The target is a MarR family transcriptional regulator from Burkholderiales.

Target sequence: MENMKTPTDSQLMAVSAALPVLARAYRAAADKVLAGYGLSQATAWPVILAGRLGDGLRQGALAEALGIEGPSLVRLLDHLVSAGLIERREDPSDRRARTLHLTESGQALRAKLEDVLTRIRRELFKGIDADDVAACLRVFEQLTLALAQGVPMPDGLRPEPAGTRAGRDGHALERAAGEKASGKP

Starting binder: MSEEKRKEFVDKLYTIMLVFLEQRESRSAVARILLKKLKKAKKIYDETGDDEPFWDVAMDLLLARIQ

Folding the sequences together gives this model.
């Protein structure tokens, strides 16, 4: 009949650290599988992202989505154009911009790559109990709610000048005796 | 997952993604693209119950870098 127990600080740290690590590891796993299909990352990700972000994508947007600088993208695009996967066109409304368009071959390659990504997701969750997945979603739901409300700033962390006239109107939102995980969203 | 629970989860994640993307709209072309897709996907879900486009946008946000 006992209710849920409050997580320890170690458990909070583990989940908090796992989020960005797992995001990075997922990308690395996708890269590895795509390489097994004989596709370089320089080919696969631009094709996937150009398709997902939409026909007529600006060159600068693709560079941002890939996390690379404009000059690096130019060299990459020359390769993709030569391979017949992407076409580059001048944007008549902005001569500094090029719009990108997947070719028919590029769309066919994208479809294959999207199927691979779907299979990777299914494989990553293989053997994980559905109840554990549901519990994970409940945790993410609660974190989503907490983040939407904003993270409170503990009053005791704010430095005060010497001579502490309590010159700030800030209120201590939490003055718990122990620094347990309780009381913080 | 019940329809009520699915709607609740979609609505809550929509709020997080919306706030994130709107804060970056003025400086990120990717954020502008995804914000437009997100609002369209939410409308489809609200009007038809089809949440597949919403999860597509969530995946876009996972895969694309946004400054």
């Amino acid at each position: 009949m006992e209710n849920m127990k409050t997580p320890t600080d170690s458990q909070l740290m583990a989940v908090s650290a796992a989020l960005p690590v797992l995001a990075r590891a997922y990308r690395a796993a996708a890269d590895k599988v795509l390489a097994g299909y004989g596709l370089s990352q320089a080919t696969a990700w631009p094709v996937i992202l150009a398709g997902r972000l939409g026909d007529g994508l600006r060159q600068g947007a693709l560079a941002e989505a890939l996390g690379i600088e404009g000059p690096s993208l130019v060299r990459l695009l020359d390769h993709l154009v030569s391979a017949g996967l992407i076409e580059r066109r001048e944007d008549p409304s902005d001569r500094r911009a090029r719009t990108l368009h997947l070719t028919e071959s590029g769309q066919a390659l994208r479809a294959k790559l999207e199927d691979v990504l779907t299979r990777i997701r299914r494989e990553l969750f293989k053997g994980i109990d559905a109840d554990d997945v549901a519990a994970c979603l409940r945790v993410f739901e609660q974190l989503t709610l907490a983040l939407a409300q904003g993270v409170p700033m503990p009053d005791g962390l704010r430095p005060e000048p010497a001579g502490t006239r309590a010159g700030r109107d800030g209120h201590a939102l939490e003055r718990a005796a122990g620094e347990k995980a309780s009381g913080k969203p | 997952m019940s329809e009520e629970k699915r709607k609740e989860f979609v609505d809550k994640l929509y709020t997080i993604m919306l706030v994130f993307l709107e804060q970056r709209e003025s400086r990120s072309a990717v954020a502008r693209i995804l914000l437009k897709k997100l609002k369209k996907a939410k409308k489809i879900y609200d009007e038809t119950g089809d949440d597949e486009p919403f999860w597509d946008v969530a995946m876009d946000l996972l895969l694309a870098r946004i400054q």

All structures and binding effects described here were inferred by computation, and none was observed experimentally.

## Mutant 1: I16P/M59Q

The binder's I16, in helix 1, rested against the target's T144, and M59, in helix 3, lay along the target's R52. With both swapped, predicted affinity held steady, and the starting binder remained the parent sequence. P16 still touched T144, while Q59 hydrogen-bonded to the target's R52 and R121, with no net benefit to the pair.

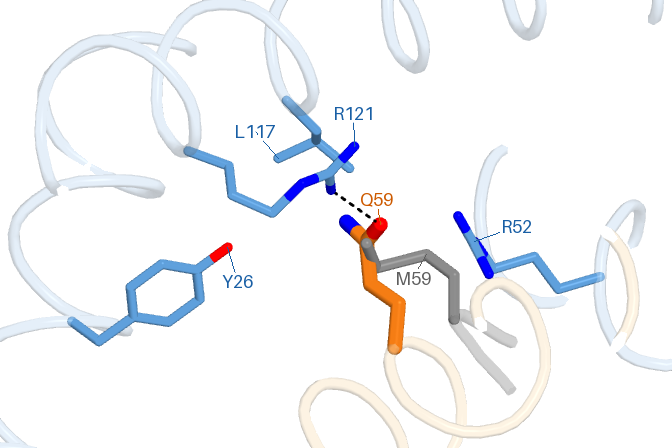
M59Q near target R52 and R121, with the old side chain gray, the new one orange and target residues blue. These views use one predicted model apiece and draw its polar contacts as dashes; the description keeps to bonds found in a majority of the models.

## Mutant 2: F9I/M59N

These swaps replaced F9, which leaned on the target's L137 from helix 1, and M59 beside target R52. The mutant was about as likely to bind, by the model, and was set aside. I9 preserved the hydrophobic contact, and N59 stayed against R52 while hydrogen-bonding to target R121.

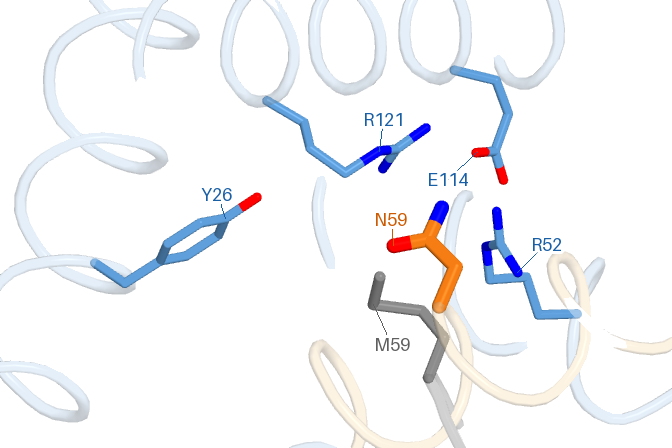
M59N with target R52, E114 and R121.

## Mutant 3: M59E/I66V

M59, against the target's R52, was swapped along with I66, a loop residue that only grazed target E64. Predicted affinity rose, and this became the parent sequence. E59 formed salt bridges with target R52 and R121, despite the like charge of target E114 nearby, while V66 remained peripheral. A carboxylate suits arginines better than a neutral amide does and probably drove the gain, although the swaps were not separated.

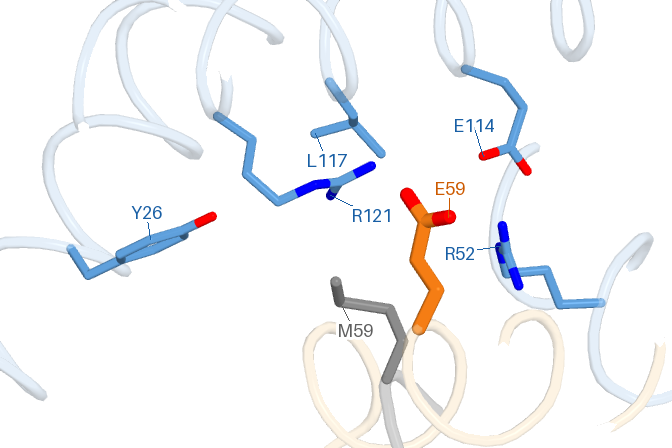
M59E among target R52, E114 and R121.

## Mutant 4: L63Y

L63, at the end of helix 3, nestled against the target's W45, R52 and L117. Tyrosine made the binder more likely to bind, by the model, and was carried forward. Y63 retained W45 and L117, and its backbone hydrogen-bonded to target R27. The larger aromatic ring plausibly filled this partly hydrophobic site better.

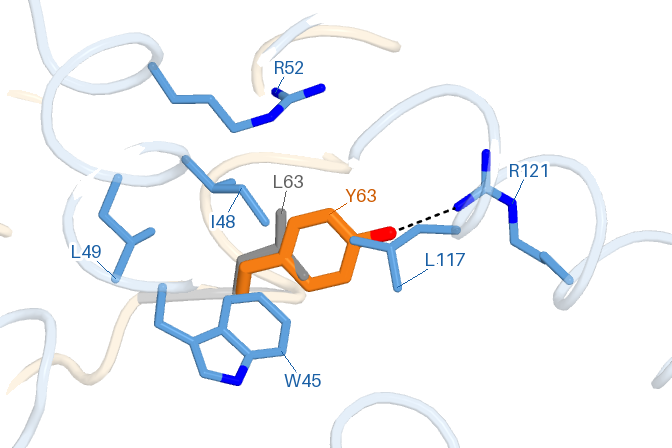
L63Y with target W45, R52 and L117.

## Mutant 5: T15V/D60K

In helix 1, T15 touched the target's E141 and L145; in helix 3, D60 formed a salt bridge with target R52. Predicted affinity fell, so the parent sequence stood. V15 kept the same neighbors, but K60 traded the salt bridge for a hydrogen bond to the R52 backbone and brought positive charge near target R110. The charge reversal was the likelier culprit.

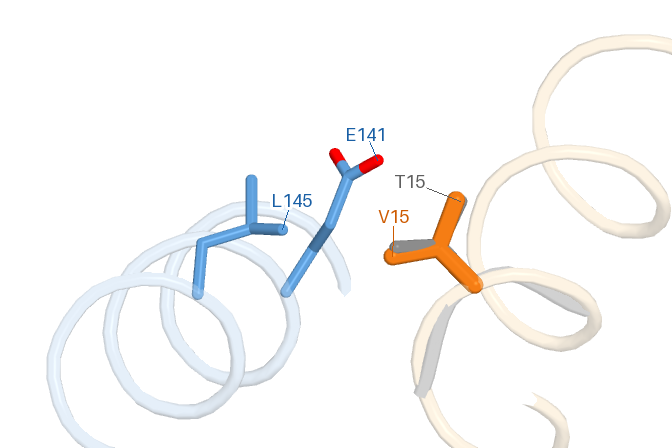
T15V beside target E141 and L145.

## Mutant 6: L34I

The binder's L34, in helix 2, sat against the target's L53. Its isomer left predicted affinity essentially unchanged and was not kept. I34 held the same contact, and the neighboring I33 joined in, suggesting that either aliphatic shape served here.

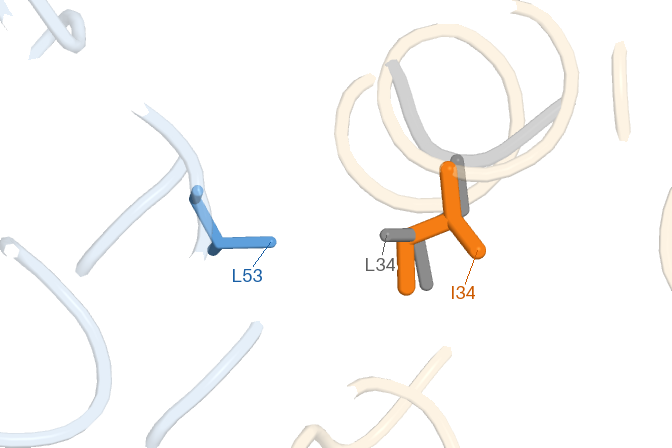
L34I next to target L53.

## Mutant 7: E4F/K12R/V19I

E4, in the N-terminal loop, had no stable partner. In helix 1, K12 contacted the target's L137 and R138 and formed a salt bridge with its E141, while V19 touched target T144. The triple mutant was more likely to bind, by the model, and took over as the parent sequence.

The pose shifted: F4 covered L137, R12 moved onto target T144 and L145, I19 lost steady contact, and the binder's F9 reached target F140. Better hydrophobic coverage of this target helix may have outweighed the lost salt bridge, but no single swap could be credited.

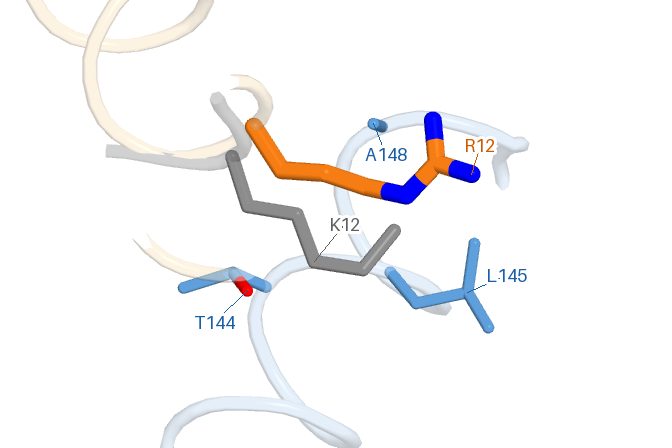
K12R near target T144, L145 and A148, with the old binder overlaid on the new pose.

## Mutant 8: F20P/V30M

F20, in helix 1, made no lasting target contact. V30, in helix 2, fitted against the target's A61, E64 and A65, with a backbone hydrogen bond to E64. Predicted affinity fell sharply, and the mutant was discarded. M30 kept that bond, but both it and the binder's A29 lost A61. Methionine may have been too long for this spot, or P20, still without a partner, may have distorted its helix.

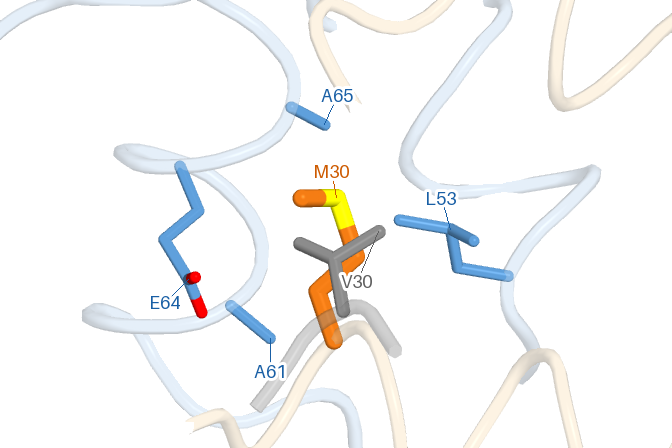
V30M with target A61, E64 and A65.

## Mutant 9: E8D/E59Q/Y63K

The binder's E8 lay near the like-charged target E141, E59 paired with target R52 and R121, and Y63 contacted target R27, W45, R52 and L117. By the model, this mutant was less likely to bind, and it was dropped. In a shifted pose, D8 had no steady partner and Q59 hydrogen-bonded to R52 without the salt bridges. K63 gained a salt bridge to target E114 but put positive charge beside R52. Losing the acid, the ring or both probably hurt.

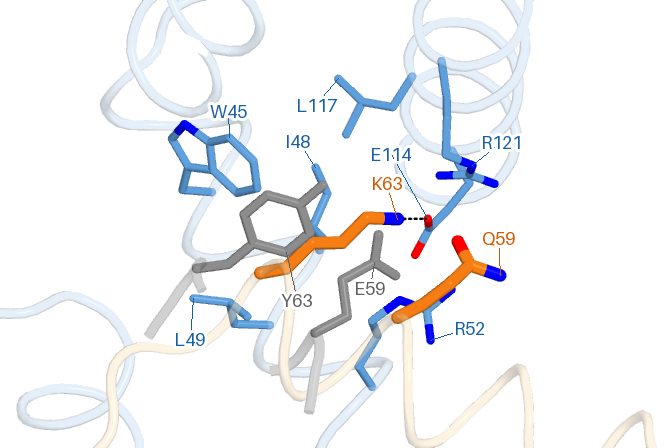
Y63K and E59Q with target W45, R52, E114, L117 and R121.

## Mutant 10: D56N/L62E

Both swaps were in helix 3, where D56 brushed the target's R52 and L62 leaned on its Y26. Predicted affinity hardly moved, and the parent sequence was retained. N56 lost contact, while E62 formed a salt bridge with target R121 and hydrogen bonds to Y26 and, through backbone, R52. These gains may have been offset as the pose shifted and the binder's F4 left target L137.

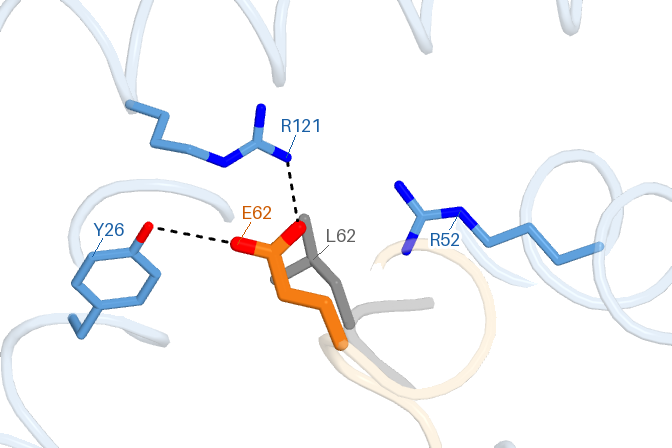
L62E near target Y26, R52 and R121, with the old binder overlaid on the new pose.

## Mutant 11: K37R/A64Q

K37, in helix 2, hydrogen-bonded to the backbone of target R52, and the binder's A64, just past helix 3, touched target A65. The mutant was far less likely to bind, by the model, and was rejected. R37 kept its bond and added one to the backbone of target L53; Q64 lost A65 and made a backbone hydrogen bond with target R27. The pose shifted, perhaps to accommodate the added bulk, but the contacts did not explain so large a loss.

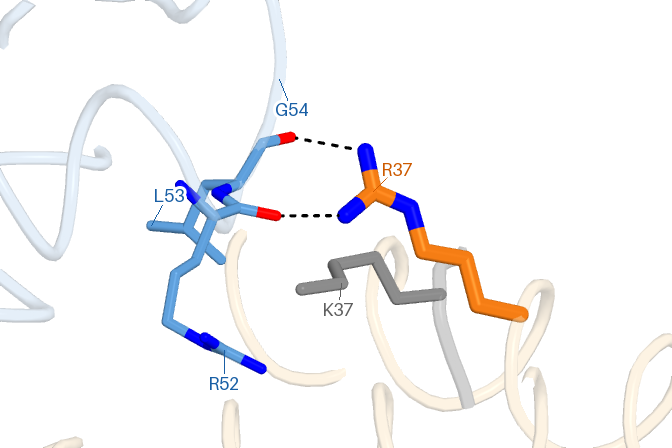
K37R beside target R52, L53 and G54.

## Mutant 12: E59D

This swap shortened the binder's acid that bridged target R52 and R121. Predicted affinity fell, and glutamate stayed. D59 still paired with those arginines, but the pose shifted and the binder's F4 and K5 lost target L137 and E141, respectively. Charge alone seemed insufficient: glutamate's extra methylene may have let it reach without displacing the binder.

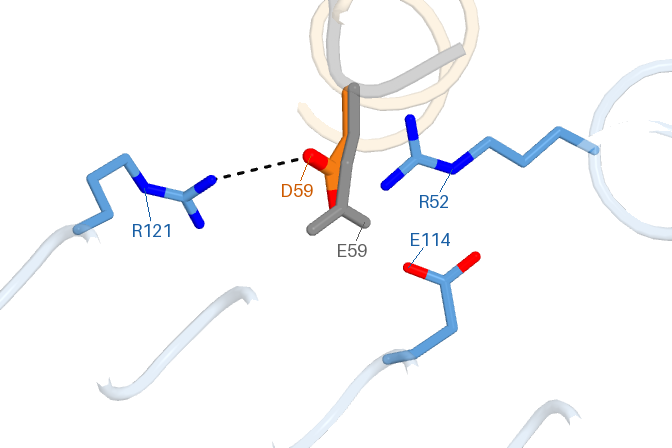
E59D with target R52, E114 and R121, the old binder overlaid on the new pose.

## Mutant 13: I33V

I33, in helix 2, touched the target's L53. Trimming it to valine made binding neither more nor less likely, by the model, so the parent sequence stayed. V33 still reached L53, and the missing methyl apparently mattered little.

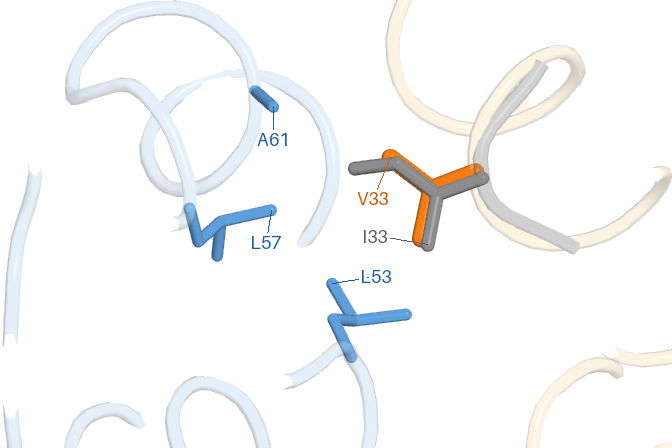
I33V near target L53, L57 and A61.

## Mutant 14: F4Y/F9Y

The binder's F4 covered target L137, and F9 lay against target F140, E141 and T144. Adding a hydroxyl to each ring lowered predicted affinity, and neither swap was kept. As the pose shifted, Y4 lost steady contact and Y9 moved to target A134 and L137, hydrogen-bonding to the A134 backbone. The polar tips may have suited the original nonpolar contacts poorly.

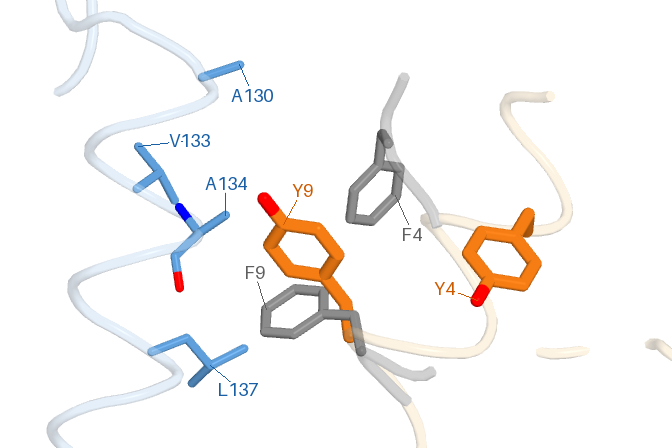
F9Y and F4Y near target V133, A134 and L137, with the old binder overlaid on the new pose.

## Mutant 15: S2W/R12Y/Y63F

The binder's S2 made a backbone hydrogen bond with target R138, R12 rested on target T144 and L145, and Y63 sat among target R27, W45, R52 and L117. This combination was less likely to bind, by the model, and was not adopted. W2 exchanged its bond for contact with target L137, while Y12 and F63 kept their partners and added target A148 and Y26, respectively. The lost bond, charge or hydroxyl could have mattered; the contacts did not settle which.

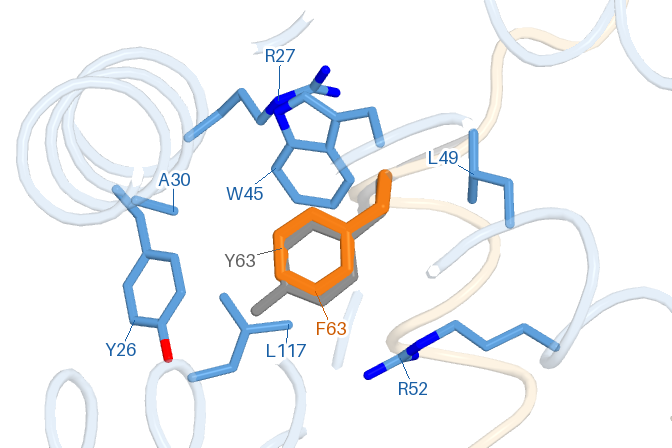
Y63F among target Y26, R27, W45, R52 and L117.

## Mutant 16: F4M/E59R

Here the swaps replaced F4, on the target's L137, and E59, paired with its R52 and R121. Predicted affinity fell, leaving the parent sequence in place. The pose shifted, M4 found no stable partner, and R59 faced the target's arginines with a like charge. Repulsion probably contributed, as may the loss of the ring.

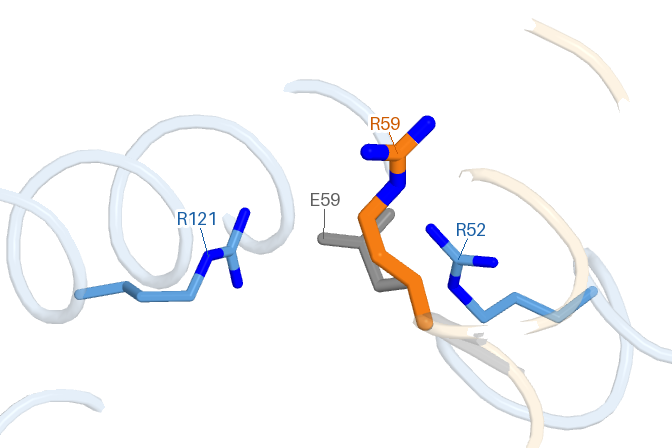
R59 from the E59R swap near target R52 and R121, with the old binder overlaid on the new pose.

## What the predictions favor

The best design was mutant 7, which had accumulated E4F/K12R/V19I/M59E/L63Y/I66V. Its interface was confidently modelled, and its predicted affinity was far above that of the starting binder.

Final binder: MSEFKRKEFVDRLYTIMLIFLEQRESRSAVARILLKKLKKAKKIYDETGDDEPFWDVAEDLLYARVQ

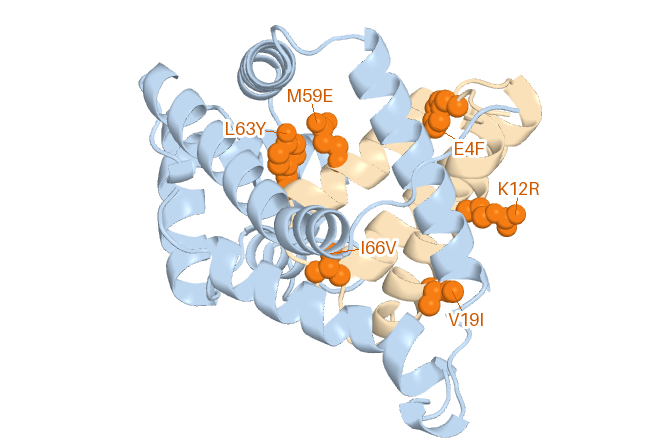
The final complex, with the target pale blue, the binder pale orange and side chains changed from the start as orange spheres.

On helix 3, the predictions favored acids facing the target's arginines: glutamate at binder position 59 for R52 and R121, and probably aspartate at 60 for R52. Position 63 did best with tyrosine against target W45 and L117. Near the N-terminus, the favored combination was F4, F9 and R12 along the target helix from L137 to L145. On helix 2, V30 fitted beside target A61, E64 and A65, and positions 33 and 34 tolerated modest aliphatic variation against target L53.

The predictions argued against shortening E59 and, less cleanly because swaps came together, against positive charge at 59, 60 or 63 and hydroxyls on the rings at 4 and 9. The largest predicted losses came from F20P/V30M and K37R/A64Q, so the combinations most worth avoiding were those that added bulk at small contact residues alongside a helical proline or a larger base.